The binder covers a long, basic loop near the amino terminus of the bacterial small ribosomal subunit protein bS18, together with neighbouring helical patches. This surface mixes charged side chains with prolines, exposed backbone and a tyrosine. The binder is a nanobody of 119 residues, numbered sequentially rather than by an antibody scheme. All structures here are modelled, so every effect on binding is a prediction rather than a measurement.

Target sequence: MRRKQRKRAKPPVDLRFDYKEPESFRSYITEHGKIIPRRVTGLNTFQQRQLTTAVKQARVLAFLPFTTKHISRGEV

Starting nanobody: QVQLVESGGGLVQAGGSLRLSCAASGSISGIINMGWYRQAPGKQRELVATIERSGYTNYADSVKGRFTISRDNAKNTVYLQMNSLKPEDTAVYYCRHYLREGGEFYDYWGQGTQVTVSS

Computed backbone of the complex, before any changes:
């Protein structure tokens, strides 16, 4: 089994988080709008800080809402 | 499970071109980063080119201006156009997909395709 051997996936070192491009960090936030903690993301300390900064700035500048939308609204 | 199938490698003369393709089977809806890495005999695997979900690209300095990464989301395929090939580009090229699914992060690699550039 290739990926199923519980080898923790190592994030690419060149990940870029852009507050103007929510798709750059969308996979690192939950449906409830919370930033996923470092122990789950596997990001290094610098990357996690960059993620946090980008998400918070996106919220302030209205590129991303402060809260998630309810899933029932989307019917998915 | 995601499976990656690479194609387009081979033998080419210096100055020539090749286009690598990496087709993904399975769901990649959680895709974060896709790219190409290479490993020459006796050397460590190195990043060649990556493309993020957002479209942002990154290249190793040794290939900037010669290689272009692109993707076709409808076909779940990532491409590496390699122009002005040099003998130093000879390596096994690996496709990598990094994604999040079901709350977990996954790292998938292709089997590798040989690229050989003759002088």
């Amino acid at each position: 089994m290739r990926r199923k051997q519980r080898k923790r996936a190592k994030p690419p070192v060149d990940l870029r988080f852009d507050y103007k491009e929510p798709e750059s960090f969308r996979s690192y936030i939950t449906e409830h709008g919370k930033i996923i903690p470092r122990r789950v993301t596997g990001l290094n300390t610098f990357q996690q800080r960059q993620l946090t900064t980008a998400v918070k700035q996106a919220r302030v500048l209205a590129f991303l809402p402060f809260t998630t939308k309810h899933i029932s609204r989307g019917e998915v | 499970q995601v499976q990656l199938v690479e194609s387009g490698g081979g033998l080419v003369q210096a100055g020539g071109s090749l286009r690598l393709s990496c087709a993904a089977s399975g769901s990649i809806s959680g895709i974060i980063n896709m790219g190409w890495y290479r490993q020459a005999p006796g050397k460590q695997r190195e990043l060649v080119a990556t493309i993020e979900r957002s479209g942002y690209t990154n290249y190793a300095d040794s290939v900037k201006g010669r290689f272009t990464i692109s993707r076709d989301n409808a076909k779940n395929t990532v491409y590496l156009q390699m122009n002005s090939l040099k003998p130093e580009d000879t390596a096994v090229y690996y496709c990598r997909h990094y994604l999040r699914e079901g709350g977990e992060f996954y790292d998938y690699w292709g089997q590798g395709t040989q690229v050989t550039v003759s002088s």

At the outset, binder Tyr98, Arg96 and Asp107 in CDR3 line the target's Ala9 to Pro12 stretch, while binder Phe105 rests against target Tyr28, Val40 and Thr41. In CDR2, Glu52 hydrogen-bonds to the backbone of target Arg16, and Arg53 forms a salt bridge with target Glu23. Each mutant is made from, and compared with, the best design so far, called the incumbent. Edited residues always belong to the binder.

The first mutant combines Tyr98 to Phe, Gly103 to Tyr and Tyr108 to His, all in CDR3, and underperforms in silico. Tyr98 lay against target Ala9, Pro11 and Pro12, Gly103 grazed target Val40, and Tyr108 had no steady partner. The mutant cannot be placed reliably on the target, so the cause remains open.

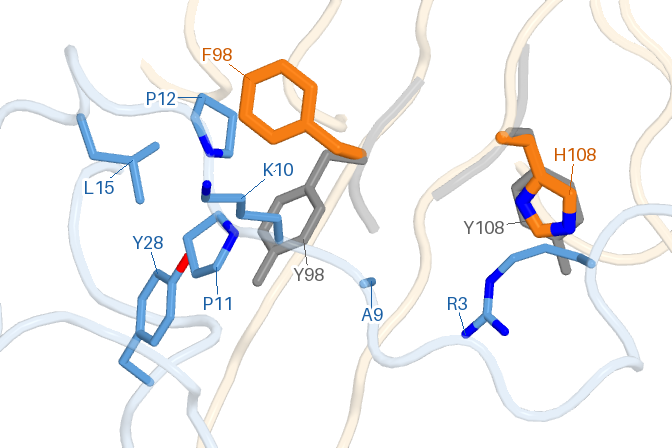
Tyr98 to Phe and Tyr108 to His are overlaid on the earlier pose near target Ala9 to Pro12, with old side chains gray, new ones orange and target residues blue. Only one of the repeated predictions is pictured each time, with dashes for its possible hydrogen bonds; some don't hold up in repeat predictions, and the text doesn't count them.

With Ile32 to Thr in CDR1, plus Tyr106 to Ile and Asp107 to Gln in CDR3, predicted affinity is lower. Ile32 sat against target Ser27 and Tyr28, and the other residues lay beside target Ala9. No dependable pose emerges, but a smaller, more polar threonine may cover Tyr28 less well.

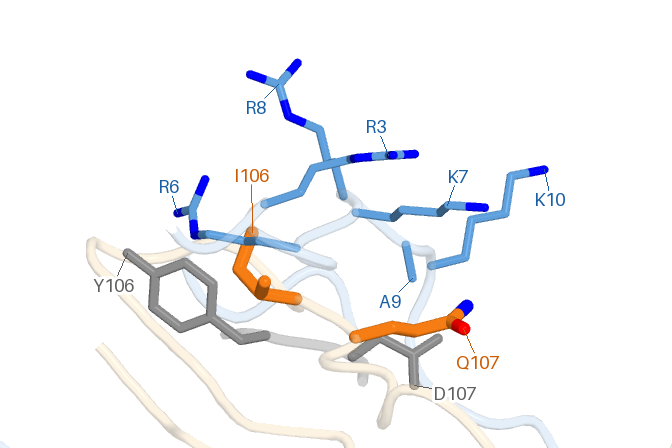
Asp107 to Gln and Tyr106 to Ile are shown with target Arg6 to Lys10.

Combining Glu52 to Gln, Arg53 to Ser and Tyr98 to Phe is predicted to be advantageous. Gln52 retains the hydrogen bond to the target Arg16 backbone and now also lies against Leu15 and Arg16. Ser53 gives up the salt bridge to target Glu23, while Phe98 keeps the tyrosine's nonpolar contacts. Binder Tyr56 gains a hydrogen bond to target Asp18, and binder Arg96 loses touch with target Pro12. A neutral amide may sit more easily beside leucine than a carboxylate does, though no edit is isolated. This mutant becomes the incumbent.

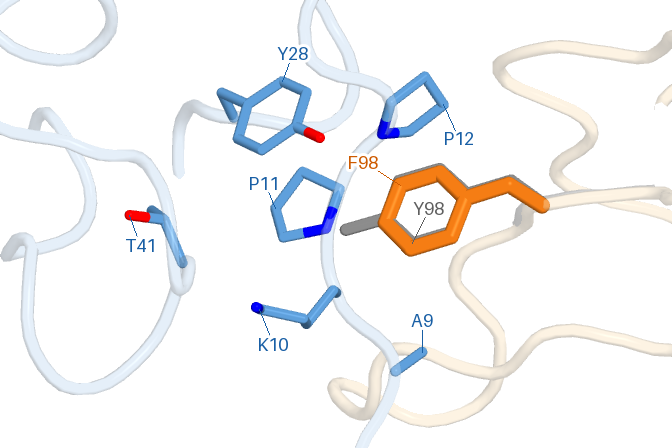
Tyr98 to Phe is shown with target Ala9 to Pro12, Tyr28 and Thr41.

Tyr56 to Asn with Phe98 to Trp underperforms by a wide margin in silico. Tyr56 spanned target Arg16 and Asp18, and Phe98 covered the target's prolines. The new complex is too uncertain to interpret; asparagine may lack the necessary reach, or tryptophan may be too bulky.

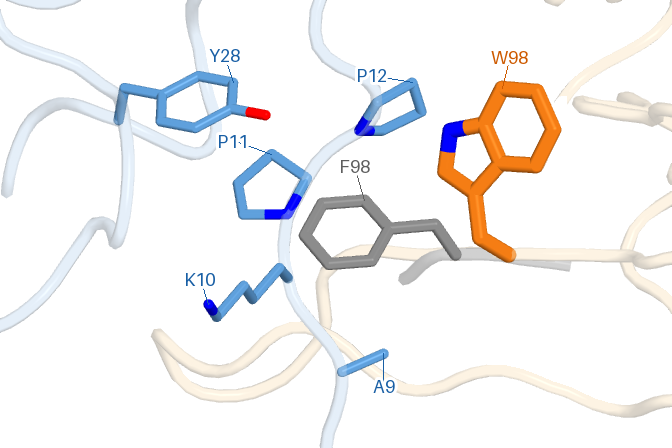
Phe98 to Trp is shown with target Ala9 to Pro12 and Tyr28.

Ser53 to Lys, Tyr56 to Thr and Phe105 to Met are together predicted to be severely damaging. Lysine could in principle pair with target Glu23, but no credible pose supports this. The other edits remove aromatic rings from target Arg16 and Asp18, and from target Tyr28, Val40 and Thr41, which may be the greater cost.

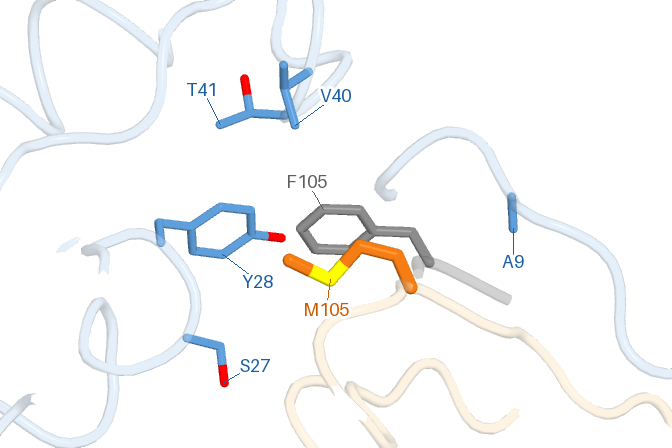
Phe105 to Met is shown with target Tyr28, Val40 and Thr41.

The CDR3 pair Glu104 to Trp and Tyr106 to Trp outperforms the incumbent in silico. Position 104 trades a glancing contact with target Arg6 for one with Arg8, and Trp106 only skims target Ala9. Elsewhere, binder Leu47 meets target Asp14 and binder Arg96 regains target Pro12. The tryptophans' own contacts do not explain the gain, but both are carried forward.

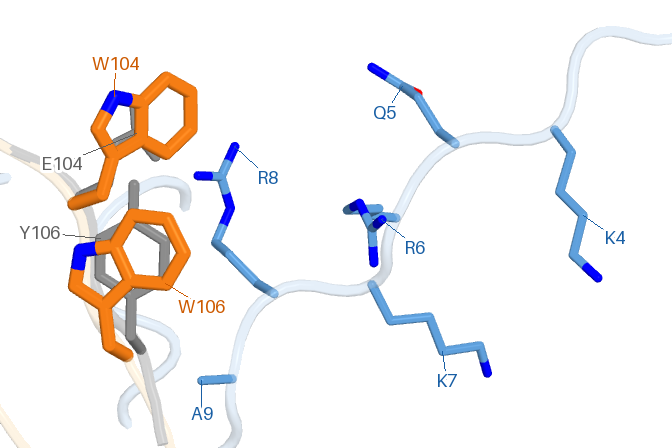
Tyr106 to Trp and Glu104 to Trp are shown beside target Lys4 to Ala9.

Predicted affinity is much lower for Gln52 to Phe, Ser53 to Arg and Arg100 to Glu. Gln52 and CDR3 residue Arg100 hydrogen-bonded to the target backbone at Arg16 and Ser27, respectively. The mutant finds no reliable placement. Phenylalanine has no hydrogen-bonding group, and glutamate cannot donate to a carbonyl, so either anchor may be lost.

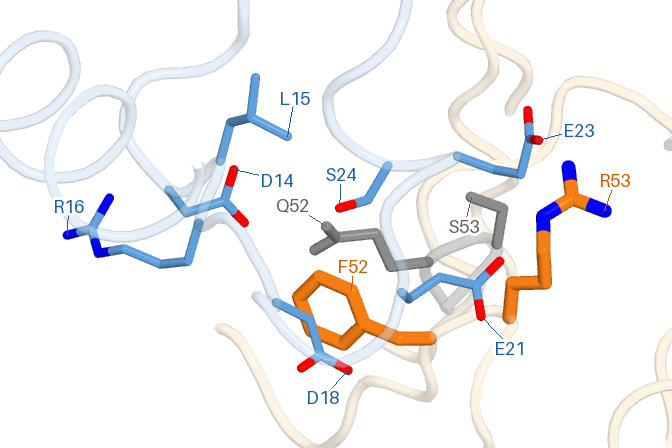
Gln52 to Phe and Ser53 to Arg are shown with target Leu15, Arg16 and Glu23.

Gln52 to Glu and Tyr56 to Glu, both in CDR2, are predicted to be strongly damaging. Both original residues leaned on target Arg16, and the mutant's pose is unresolved. Acids might seem suited to an arginine, but target Asp14 and Asp18 flank it and could repel them.

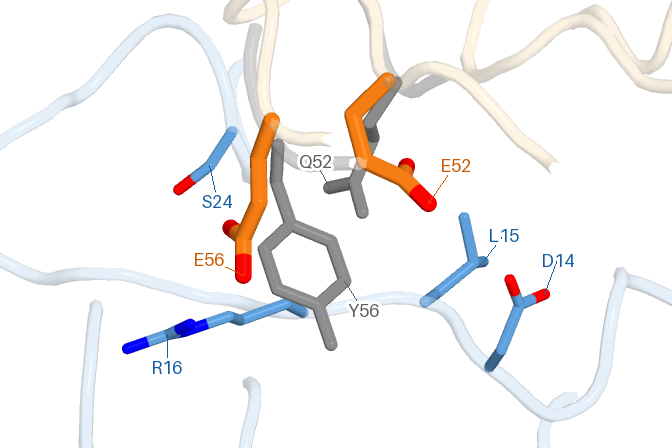
Gln52 to Glu and Tyr56 to Glu are overlaid on the earlier pose near target Asp14, Leu15 and Arg16.

A mutant carrying Gln52 to Asn, Phe98 to Gln and Phe105 to Leu greatly underperforms in silico. It shortens the amide reaching the target Arg16 backbone and removes the rings facing the target's prolines and Tyr28. Lost nonpolar surface is a plausible cause, though no trustworthy complex is available to confirm it.

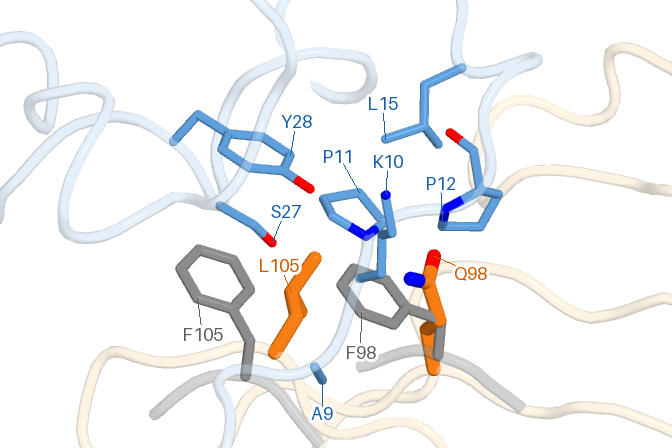
Phe105 to Leu and Phe98 to Gln are overlaid on the earlier pose near target Pro11, Pro12 and Tyr28.

For Asn33 to Leu, Arg100 to Glu and Phe105 to Tyr, predicted affinity is far lower. Asn33, in CDR1, lay against target Pro12 and Leu15, where leucine would seem chemically suitable. The pose is undetermined, leaving crowding there, loss of the bond to target Ser27 and a new hydroxyl near target Tyr28 as possible causes.

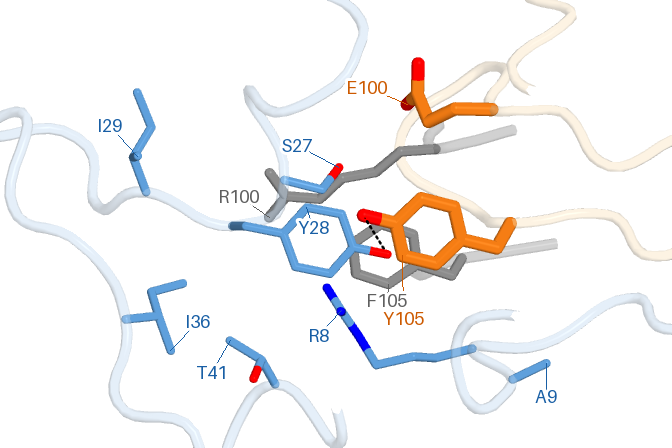
Phe105 to Tyr and Arg100 to Glu are shown with target Ser27, Tyr28, Ile29 and Thr41.

Asn33 to Ala, Thr57 to Asp and Trp106 to Tyr are jointly predicted to be highly advantageous. Ala33 only brushes target Pro12 and Leu15, and position 57 in CDR2 still has no steady partner. Tyr106 now lies along target Arg6, Lys7 and Arg8, whose long side chains suit an aromatic face. Binder Thr50 reaches target Pro12, and binder Tyr56 extends to target Glu21 and Ser24, although binder Asn58, Arg96 and Arg100 each give up some contact. Tyr106 touched the target only lightly in earlier designs, so its return alone is an unlikely explanation; the smaller residue at 33 may let the interface resettle. All three edits enter the incumbent.

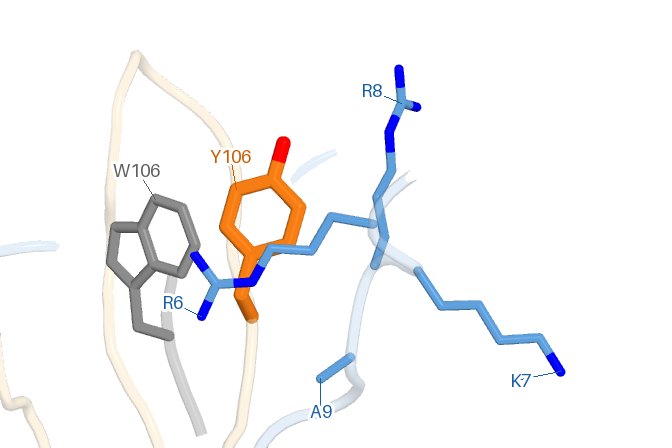
Trp106 to Tyr is shown with target Arg6, Lys7, Arg8 and Ala9.

Gln52 to Glu with Phe98 to Tyr is predicted to be very damaging. These edits restore the starting residues opposite target Leu15 and Arg16 and along target Ala9 to Pro12, and the complex can no longer be modelled with assurance. In this background, the neutral amide, the hydroxyl-free ring or both appear to matter.

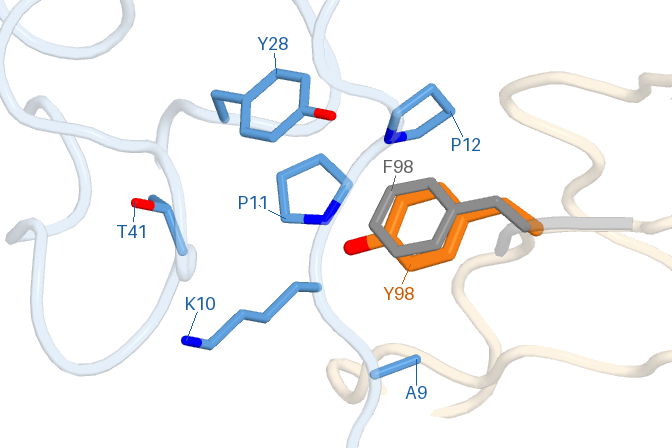
Phe98 to Tyr is overlaid on the earlier pose near target Ala9 to Pro12 and Tyr28.

Asn58 to Arg and Phe98 to Pro give a much lower predicted affinity. Asn58, in CDR2, hydrogen-bonded to the backbone of target Asp14. No convincing pose shows arginine pairing with that acid, and proline both removes the ring covering target Ala9 to Pro12 and may distort CDR3.

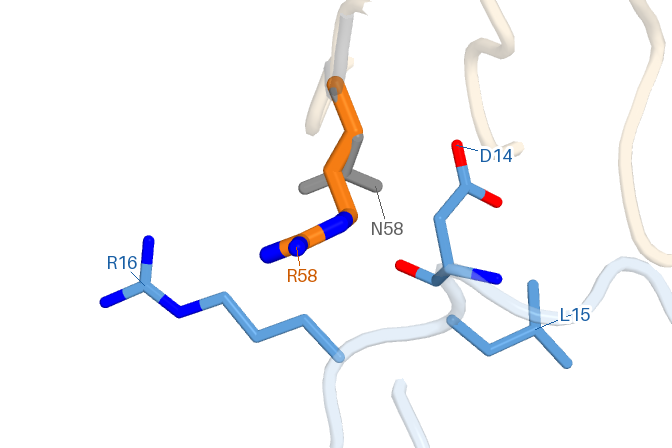
Asn58 to Arg is overlaid on the earlier pose beside target Asp14, Leu15 and Arg16.

The combination of Ser53 to Asn, Ser54 to Ala and Phe105 to Leu markedly underperforms in silico. Asn53 drifts from target Glu23, while Ala54 preserves contact with target Glu23 and Ser24. Leu105 keeps a backbone hydrogen bond to target Ala9 and still meets Thr41, but loses Tyr28 and Val40. This suggests that the flat phenyl ring bridges a patch leucine cannot span.

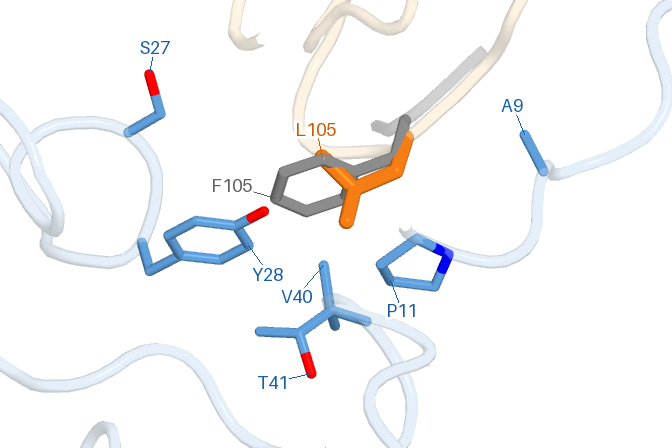
Phe105 to Leu is shown with target Ala9, Tyr28, Val40 and Thr41.

Predicted affinity is far lower with Ser53 to Met, Tyr56 to Pro and Asp107 to Ala. Ser53 scarcely met the target and Asp107 adjoined target Ala9, whereas Tyr56 covered target Arg16, Asp18, Glu21 and Ser24. Losing that broad contact is a likely cause, although the mutant has no settled pose.

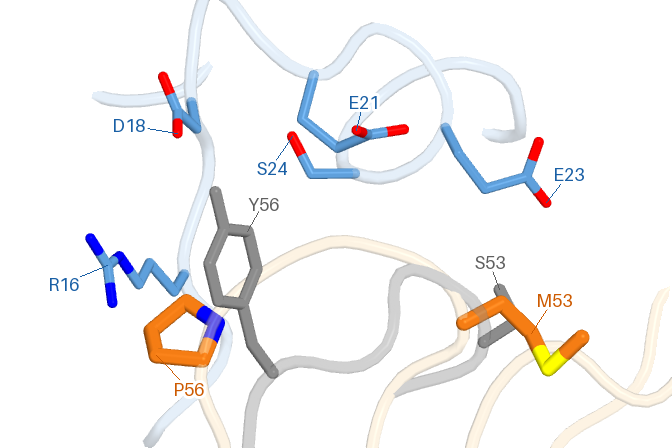
Tyr56 to Pro and Ser53 to Met are overlaid on the earlier pose near target Arg16, Asp18, Glu21, Glu23 and Ser24.

Ser54 to Gly with Tyr56 to Ile is predicted to be damaging. Gly54 makes only faint contact around target Glu23 and Ser24, and Ile56 turns to target Phe17, abandoning the tyrosine's partners and its hydrogen bond to Asp18. Binder Ile32 gains target Leu15, but CDR3 loses a backbone hydrogen bond to target Ile29, a salt bridge to Arg6 and contact with Arg8. The new hydrophobic contacts apparently do not compensate.

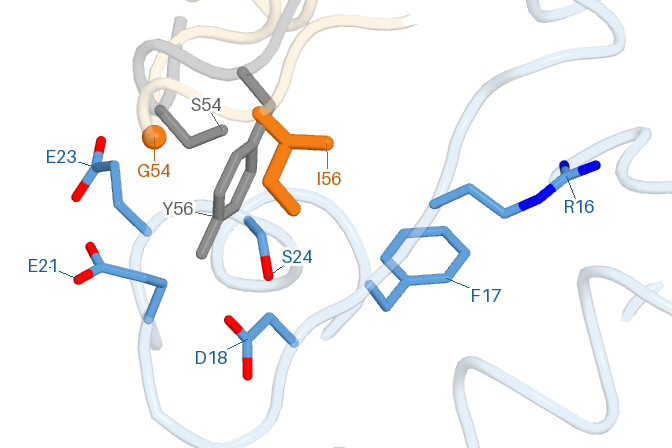
Tyr56 to Ile and Ser54 to Gly are shown with target Arg16, Phe17, Asp18, Glu23 and Ser24.

In silico, Arg96 to Met, Gly103 to Arg and Asp107 to Lys underperform severely. Met96 forfeits the hydrogen bond to the target Lys10 backbone, and Arg103 merely skims target Val40. Lys107 adds hydrogen bonds to the target backbone at Lys7 and Lys10, and CDR2 gains some too, but binder Leu47 and Tyr56 lose contacts. Extra positive charge near the basic loop may outweigh the new bonds.

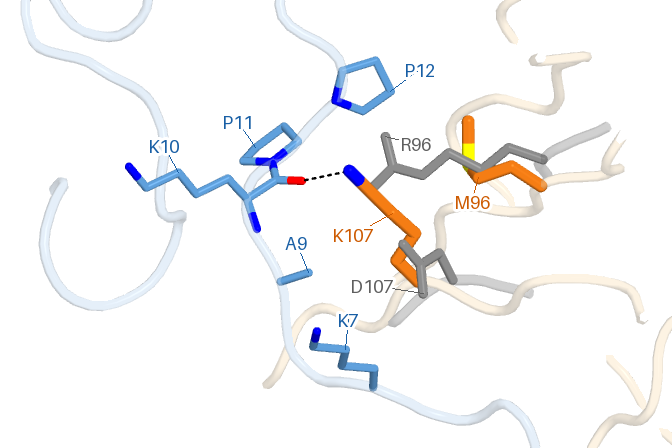
Asp107 to Lys and Arg96 to Met are shown with target Lys7 and Ala9 to Pro12.

Gln52 to Tyr with Trp104 to Glu is predicted to be heavily damaging. Tyr52 touches target Pro12, Asp14 and Leu15 and forms new hydrogen bonds, but the bond to the Arg16 backbone disappears. Trp104 lay against target Arg8 and Val40, whereas glutamate hardly reaches Arg8 despite its complementary charge. Binder Asn58 and Arg100 also lose backbone bonds, suggesting that the tyrosine's local gains come with a poorer overall fit.

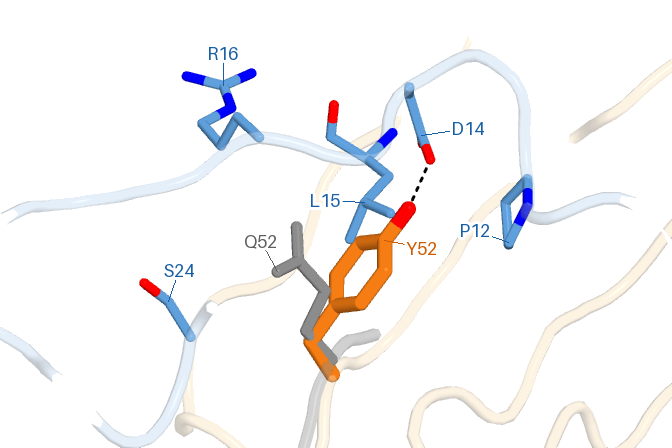
Gln52 to Tyr is shown with target Pro12, Asp14, Leu15 and Arg16.

Leu99 to Trp and Asp107 to Glu, both in CDR3, leave predicted affinity much lower. Leu99 grazed target Arg6, and Asp107 rested on target Ala9. Both replacements are larger and might crowd the loop, but without a reliable pose this remains conjecture.

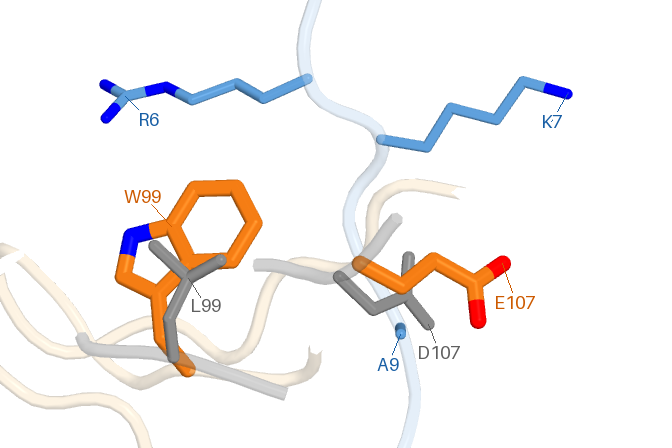
Asp107 to Glu and Leu99 to Trp are shown with target Arg6, Lys7 and Ala9.

The best design overall is the incumbent established by the eleventh mutant, which greatly outperforms the start in silico and has a confidently modelled interface. It carries Asn33 to Ala, Glu52 to Gln, Arg53 to Ser, Thr57 to Asp, Tyr98 to Phe and Glu104 to Trp.

Final nanobody: QVQLVESGGGLVQAGGSLRLSCAASGSISGIIAMGWYRQAPGKQRELVATIQSSGYDNYADSVKGRFTISRDNAKNTVYLQMNSLKPEDTAVYYCRHFLREGGWFYDYWGQGTQVTVSS

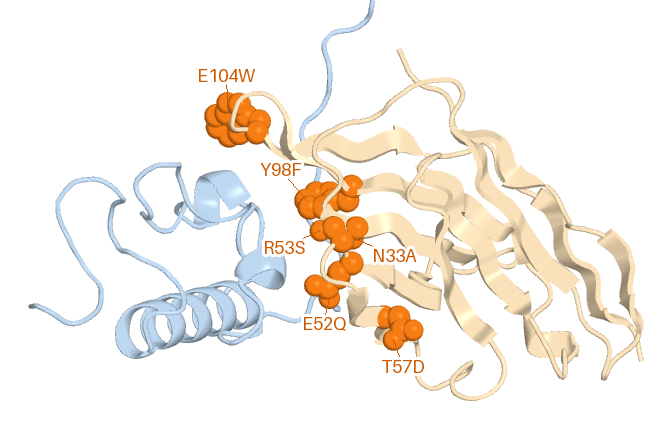
The whole final complex shows the target in pale blue, the binder in pale orange and side chains differing from the start as orange spheres.

The predictions favor a binder that presents aromatic faces to this target. Binder Phe98 covers target Ala9 to Pro12, Phe105 bridges target Tyr28, Val40 and Thr41, and Trp104 and Tyr106 lie along the basic loop. Binder Tyr56 supplies both a broad ring and a hydroxyl for target Asp18. Polar side chains secure the target's exposed backbone: a neutral Gln52 at target Arg16, Asn58 at Asp14, Arg96 at Lys10, and Arg100 at Ser27 and Ile29. Small residues appear sufficient at binder positions 33 and 53, and the original salt bridge to target Glu23 is dispensable.

Because edits were always combined, these preferences are inferences. The predictions argue against removing the rings at binder positions 56, 98 and 105, enlarging those at 98 and 105, replacing Gln52 or Arg100, or adding positive charge near the basic loop. They favor preserving aromatic cover and backbone hydrogen bonds over choosing a side chain simply to oppose a nearby charge.